# Mutations at the interface of a minibinder and a GyrI-like protein

The target was a GyrI-like domain-containing protein from Alphaproteobacteria: MRRVGRPTFATGNDFVKYDIKVQEHAARPALVIKGKIKIEQAGDAIGGNIGAVGGYLEKAGVPPAGAPFTRTYQFADGVLDCESGFPLAQPVKSQGKFVATELPKATVATTVHVGDQASSEKAYEALHAWMAANGKQPAGAPWEVYVADDRMEIYFPIR

The starting design was an 88-residue minibinder: MSEDSKKIIEVLEAALKYLEDERYSPKETVGILQNKFKYLLILSPNKEAYEIMSLIFKSLIAYIEKDPDSFDEIREALEALKESIKSQ

The two are predicted to dock like this:
Amino acid sequence: MRRVGRPTFATGNDFVKYDIKVQEHAARPALVIKGKIKIEQAGDAIGGNIGAVGGYLEKAGVPPAGAPFTRTYQFADGVLDCESGFPLAQPVKSQGKFVATELPKATVATTVHVGDQASSEKAYEALHAWMAANGKQPAGAPWEVYVADDRMEIYFPIR
Amino acid sequence: MSEDSKKIIEVLEAALKYLEDERYSPKETVGILQNKFKYLLILSPNKEAYEIMSLIFKSLIAYIEKDPDSFDEIREALEALKESIKSQ
């Protein structure tokens, strides 16, 4: 008698399908640190900025209204122009490096990336391919919400 | 040479610099390359550049899986890819 087991398979990060949805995003207050970060330092700098905003909010007695996020405005000459922090239930005032801002009211294309964040270029390619196939265009800077160490939600304004 | 080719070459040259730095393993260097390329795609989508770089990353990851300390092989692969792109 032979023991036989040959599951049909897909490997983890090497085979990731993206479910892309359109939804209406409501405006959300947020508190961030803005950064012009060399790409080699992006993970540490973003993590540090999120930690600093979290610590500031804790000291101020203001709970976050969701998971931390980064919004990317520009990448040029190896420098990432971004902001990272937390959404809030109500606006707060800016204080030093802590900048009050707003995640926009917008129609967004959304998806979830599971896996390491370095491989999330696959998610952005899927979003761009979906936009092309559906006659949609980028309409603003996207943001990433870090819901777990290996799971992030991507929100991309479209028109 | 196209603007997209110039951007890819810039990323490859930075990776070669990081390998010489010896603070970065081959795996860390490929991770930095993926991050640079991710941010190029976020704001300036280009399907041709994505297809080229996806093949490059697949090849580099395969080298690392065979030998996690594959500095010479990764360096040679990056140099060859850079020269191939320049000759187009």

The binder met the site mainly through helix 2. Its Tyr39 lay against target Ile39, Thr72, Phe75 and Leu80, and its Ile42 against target Tyr124 and Pro142. Binder Lys38 formed a hydrogen bond to target Ser120 and a salt bridge with Glu144. On the flanks, binder Tyr18 in helix 1 reached target Glu40, and binder Tyr50 in helix 3 reached target Glu125.

All structures and binding outcomes described here were predicted by computer, not measured. Each variant was built on, and compared with, the best design up to that point, called the parent.

## Y39V and I42L

The variant carrying Y39V and I42L ranked worse than the starting design and could not be placed reliably on the target. Valine probably could not span the surface that tyrosine had covered around target Phe75, although reshaping binder residue 42 beside target Tyr124 may also have mattered.

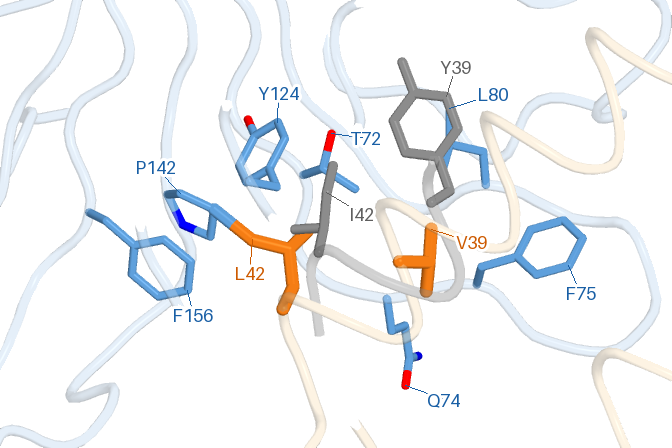
Y39V and I42L near target Thr72, Phe75, Leu80 and Tyr124, with old side chains gray, new ones orange and target residues blue. Dashes in these pictures mark polar contacts in a single prediction; the text goes by what most predictions agree on, which may be fewer bonds.

## K38S, L40I and L41F

Predicted affinity was lower with K38S, L40I and L41F, and no dependable binding geometry emerged. Serine is short and uncharged, so it could not preserve the salt bridge to target Glu144. The other two mutations altered helix 2 residues that had met target Phe75 and His128.

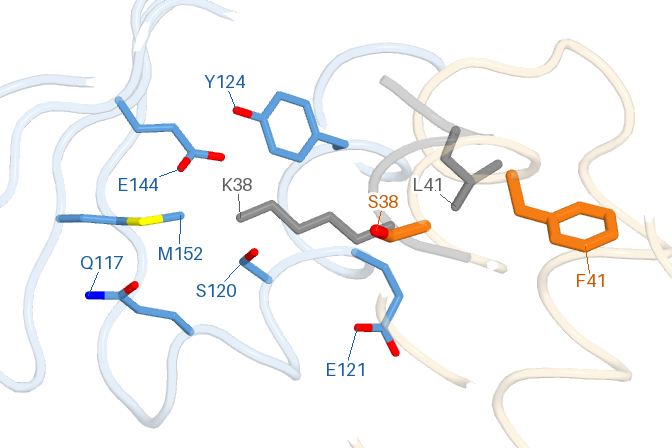
K38S and L41F, overlaid on the parent's pose, near target Ser120, Glu121, Tyr124 and Glu144.

## Y18F, K38E and L40H

The calculation disfavored Y18F, K38E and L40H, leaving the binder's position uncertain. K38E would bring a negative charge near target Glu121 and Glu144, a plausible source of repulsion. The variant also lacked the hydroxyl that had bonded to target Glu40 and the leucine that had rested on Phe75.

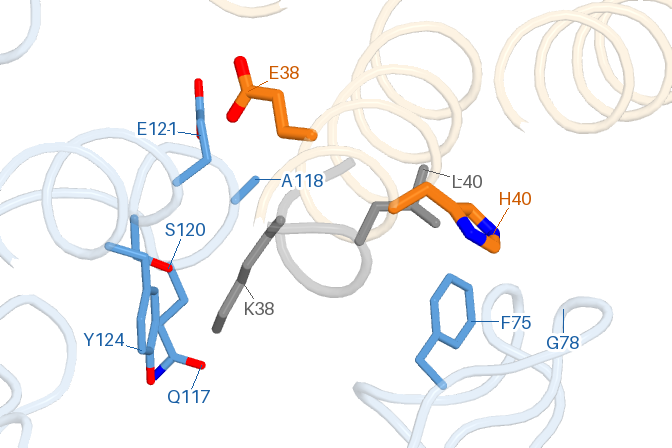
K38E and L40H, overlaid on the parent's pose, near target Phe75, Ser120 and Glu121.

## Q34L, K38H and Y50Q

Together, Q34L, K38H and Y50Q ranked worse, with no well-defined complex. The original residues had all touched the target helix running from Ala118 to Glu125. Changing them at once may have disturbed that polar surface, but no single mutation could be blamed.

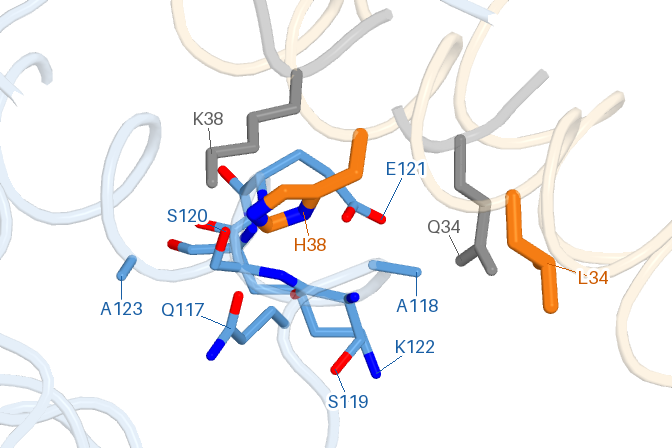
Q34L and K38H, superimposed on the parent's pose, beside target Ala118, Ser120 and Glu121.

## K38E and F57M

Pairing K38E with F57M lowered predicted affinity and gave no trustworthy arrangement of the chains. Binder Phe57, in helix 3, had only grazed target Glu121. Charge reversal at binder position 38, next to target Glu144, was therefore the likelier cause.

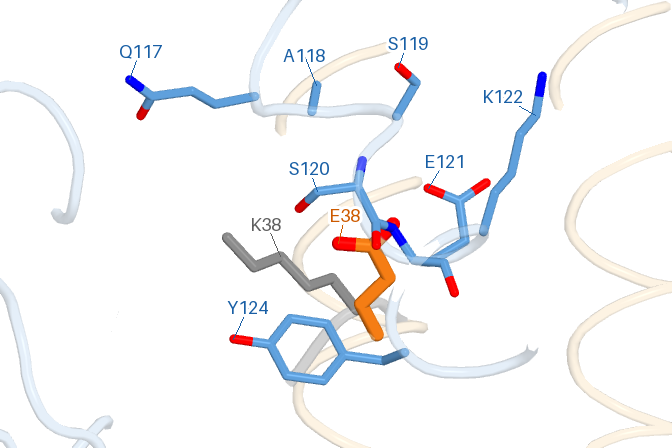
K38E, superimposed on the parent's pose, beside target Ser120, Glu121 and Tyr124.

## L43R and Y50W

The L43R and Y50W variant was disfavored, and its contacts could not be assigned. Binder Leu43 had rested on target Gln74, and binder Tyr50 on target Glu125. Both replacements were larger, and arginine added a charge, so either may have fitted poorly.

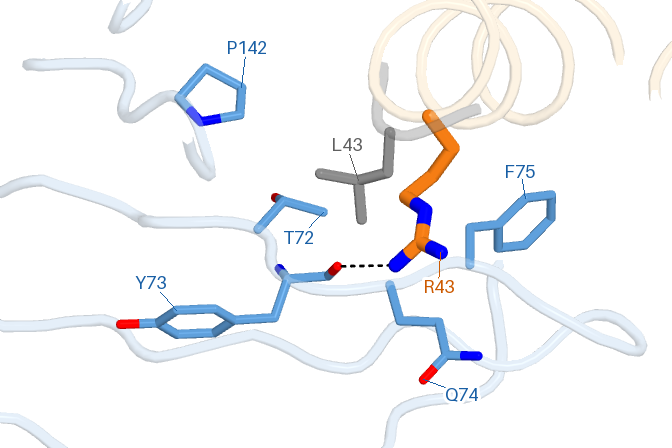
L43R beside target Thr72, Gln74, Phe75 and Pro142.

## Y18L, K38F and L43D

Y18L, K38F and L43D ranked below the parent and yielded no convincing complex. The new side chains at binder positions 18 and 38 could not make the former polar bonds to target Glu40, Ser120 and Glu144. Aspartate, meanwhile, introduced a charge where leucine had lain against target Gln74.

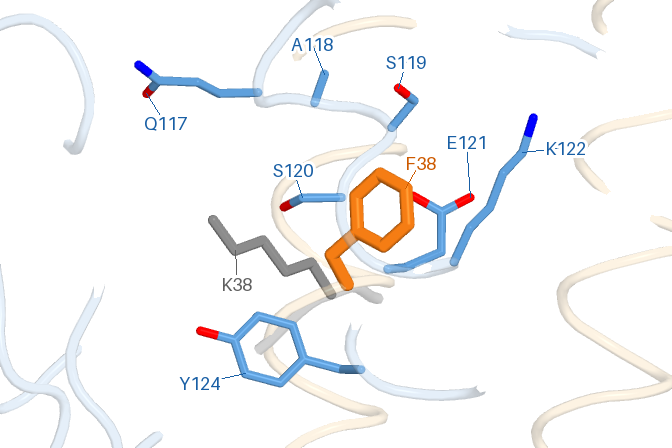
K38F, placed on the parent's pose, near target Ser120, Glu121 and Tyr124.

## Y18R and Y39W

Predicted affinity fell with Y18R and Y39W, and the binding mode was unresolved. Tryptophan may have been too bulky for the space among target Ile39, Thr72, Phe75 and Leu80. Arginine could in principle pair with target Glu40, but its own effect was not isolated.

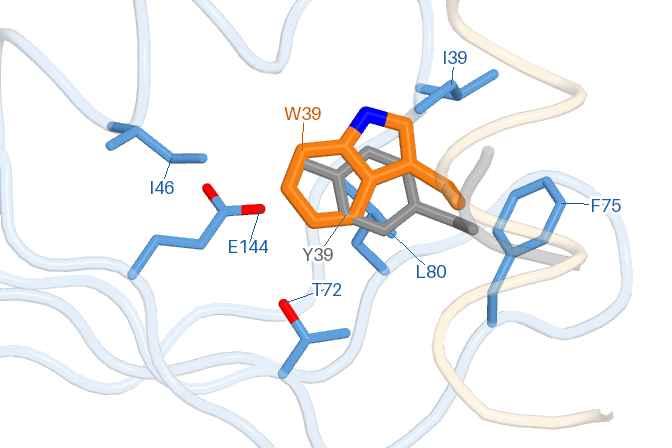
Y39W among target Ile39, Thr72, Phe75 and Leu80.

## E10R, I42F and P45V

The combination of E10R, I42F and P45V ranked worse, again without a reliable placement. Binder Glu10 had only brushed target Asp77, which made the other mutations more plausible causes. Phenylalanine may have crowded target Tyr124 and Pro142, while valine replaced a rigid loop proline that had leaned on target His128.

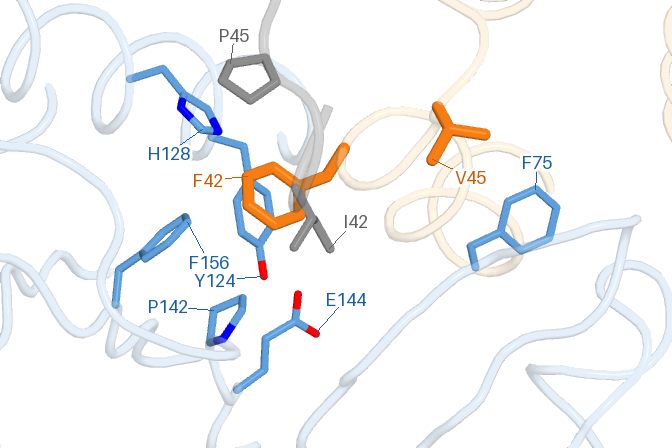
I42F and P45V near target Tyr124, His128 and Pro142.

## I42V and Y50K

I42V and Y50K left predicted affinity about level and were not kept. In a shifted pose, binder Val42 retained the isoleucine's contacts with target Tyr124, Pro142 and His128 and added Thr72. Binder Lys50 formed a salt bridge with target Glu125. The smaller branched side chain was thus tolerated, but the added contacts brought no net gain.

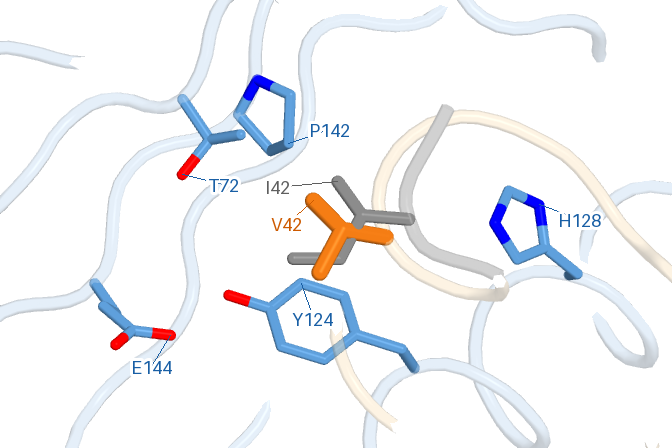
I42V near target Thr72, Tyr124, His128 and Pro142.

## Y18A, L40P and L41P

Y18A, L40P and L41P were disfavored by the calculation, which found no credible pose. Proline lacks the amide hydrogen needed within a helix, so consecutive prolines probably distorted binder helix 2. Alanine also removed the ring that had reached target Glu40.

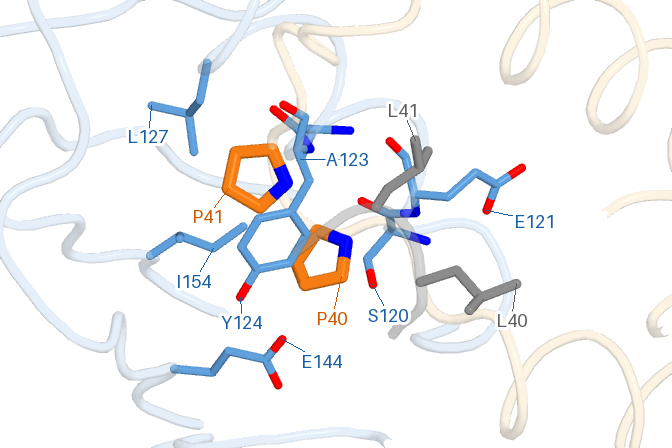
L40P and L41P, placed on the parent's pose, near target Glu121, Tyr124 and Glu144.

## A14I and K36M

With A14I and K36M, predicted affinity was far higher, and this variant became the parent. Binder Ala14 had made no stable contact, whereas Ile14 reached target Asp77 and Gly78. Binder Met36 kept the lysine's contact with target Ile39 and added Phe75, two hydrophobic residues that presumably suited an uncharged chain. The pose also shifted, bringing binder Tyr18 onto target Ile39. Either mutation, or both, could have produced the gain.

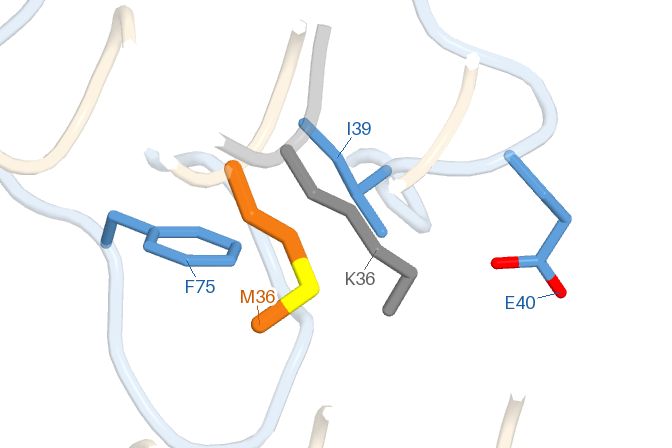
K36M beside target Ile39, Glu40 and Phe75.

## Y24F and N35P

The Y24F and N35P variant ranked far worse than its new parent. Binder loop residue Tyr24 had lain against target Glu40, but phenylalanine made no lasting contact. Binder Pro35 only skimmed target Ile39, where asparagine had sat closely, and it may also have strained helix 2.

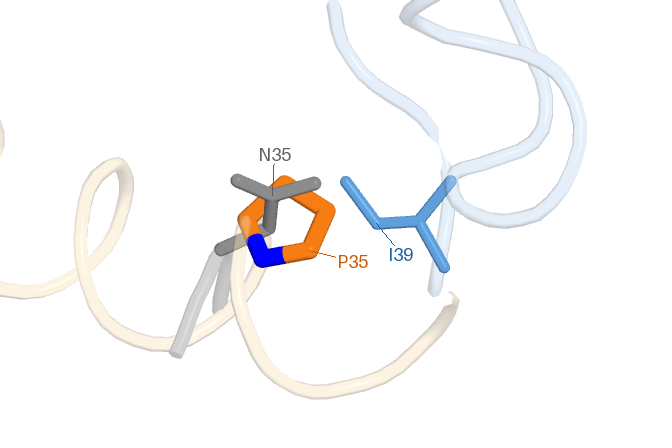
N35P beside target Ile39.

## Q34R, K38H and S44A

The ranking was essentially unchanged by Q34R, K38H and S44A, so the parent stood. Binder His38 hydrogen-bonded to target Ser120 and Glu144 and touched Gln117, giving up the lysine's salt bridge and its packing against Glu121 and Tyr124. Binder residues 34 and 44 remained marginal. In this background, hydrogen bonding apparently could substitute for the charge pair, although K38H had earlier belonged to a disfavored combination.

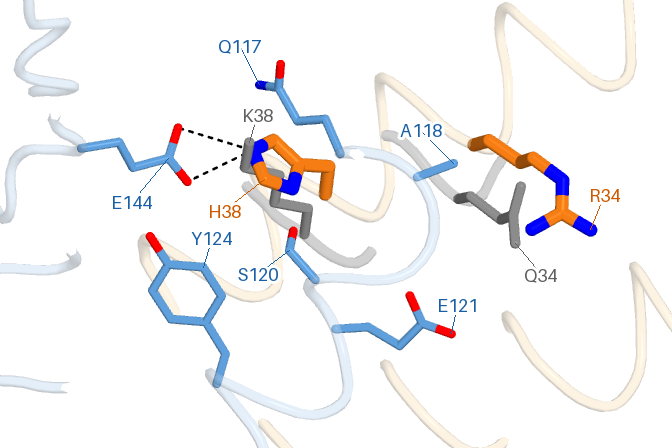
Q34R and K38H near target Gln117, Ala118, Ser120 and Glu144.

## S5A, Y18F and Y50R

S5A, Y18F and Y50R were favored by the calculation, and all were carried forward. Binder Phe18 stayed against target Ile39 and Glu40 without the tyrosine's hydrogen bond, suggesting that the bond was dispensable. Binder Arg50 touched target His128, as the parent's tyrosine had, and binder residue 5 remained off the interface. Elsewhere, binder Gln34 settled onto target Ala118 and Glu121. These contacts did not clearly explain the gain.

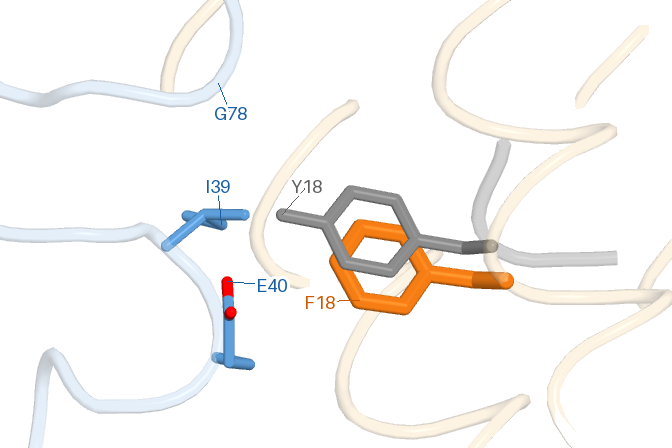
Y18F near target Ile39, Glu40 and Gly78.

## N46D and F57M

Adding N46D and F57M gave a variant that ranked far better and replaced the parent. Direct contacts explained little: binder loop residue 46 had no steady partner before or after, and Met57 came only into glancing contact with target Glu121. The effect may have been indirect. Binder Val11 now met target Phe75, binder Gln34 hydrogen-bonded to target Glu121, and binder Asn35 reached target Ala118, although other contacts, including that of binder Ile14 with target Asp77, were lost.

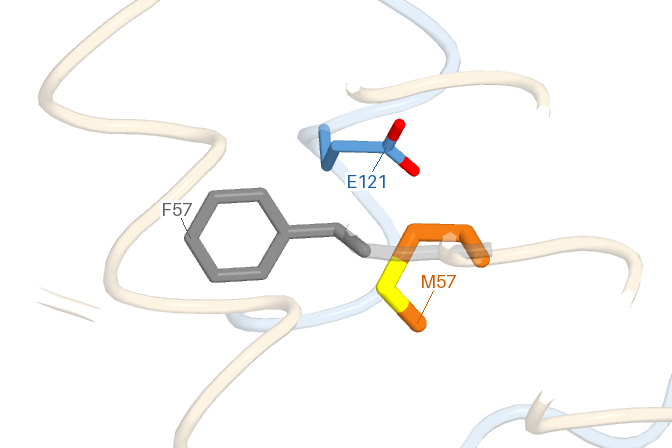
F57M beside target Glu121.

## F18Y, S44G and I61V

Predicted affinity was far lower with F18Y, S44G and I61V. Binder Tyr18 regained its hydrogen bond to target Glu40, but glycine lost the serine's contact with target Pro138, and valine lost the isoleucine's contact with target Phe9. The pose shifted, and the recently gained contacts of binder Val11, Gln34 and Asn35 disappeared. These losses may have outweighed any benefit from the restored bond.

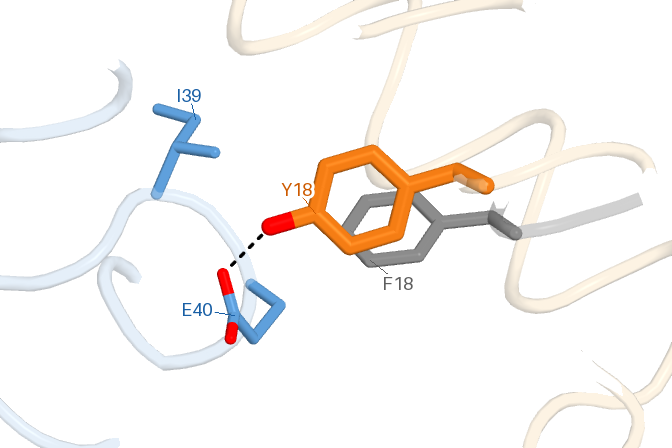
F18Y beside target Ile39 and Glu40.

## E10K and L43F

E10K and L43F were strongly disfavored, despite attractive local contacts. Binder Lys10 made a salt bridge with target Asp77, where glutamate had bonded to the backbone while close to a like charge. Binder Phe43 extended the leucine's contacts from target Gln74 and Phe75 to Thr72 and Tyr73. However, binder Leu41 no longer lay against target Tyr124 and His128, and binder Asn35 left target Ala118. The larger ring may have unseated part of helix 2, though the mutations were not tested separately.

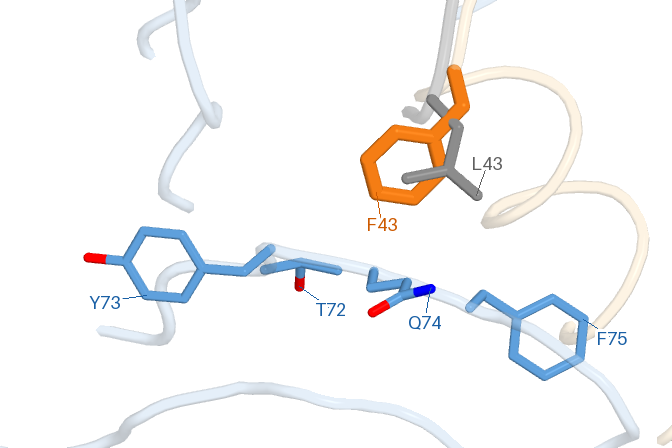
L43F against target Thr72, Tyr73, Gln74 and Phe75.

## The final design and the preferences of the site

The best design carried S5A, A14I, Y18F, K36M, N46D, Y50R and F57M, and ranked far better than the start: MSEDAKKIIEVLEIALKFLEDERYSPKETVGILQNMFKYLLILSPDKEAREIMSLIMKSLIAYIEKDPDSFDEIREALEALKESIKSQ

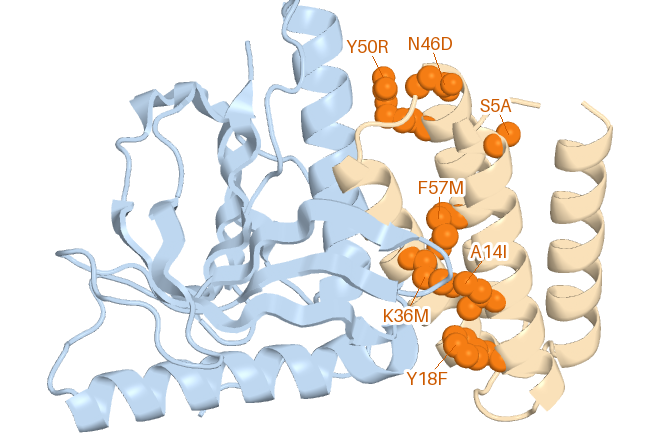
The whole final complex, with the target pale blue, the binder pale orange and side chains that differ from the start as orange spheres.

In the confidently modelled final complex, binder helix 2 carried the center of the interface. The predictions favored hydrophobic side chains facing the patch around target Ile39 and Phe75, supplied by binder Met36, Tyr39, Leu40 and Leu43. Beside target Tyr124, they favored keeping binder Leu41 and a compact branched residue at position 42, where isoleucine and valine both served. Binder position 38 appeared to need a hydrogen-bond donor able to reach target Ser120 and Glu144: lysine or, in one background, histidine.

Around this core, the favored design placed binder Phe18 against target Ile39 and Glu40, binder Gln34 against target Glu121, binder Ser44 against target Pro138, and binder Ile61 against target Phe9. Binder Ile14, Asp46 and Met57 arrived with large predicted gains, but their individual contributions remained unresolved.

The predictions argued against prolines in helix 2, glutamate, serine or phenylalanine at binder position 38, and replacement of binder Tyr39 or Leu43, though each of these lessons came from combined mutations. A new salt bridge or hydrogen bond at the rim did not ensure higher predicted affinity, and keeping helix 2 seated along the whole site appeared to matter more.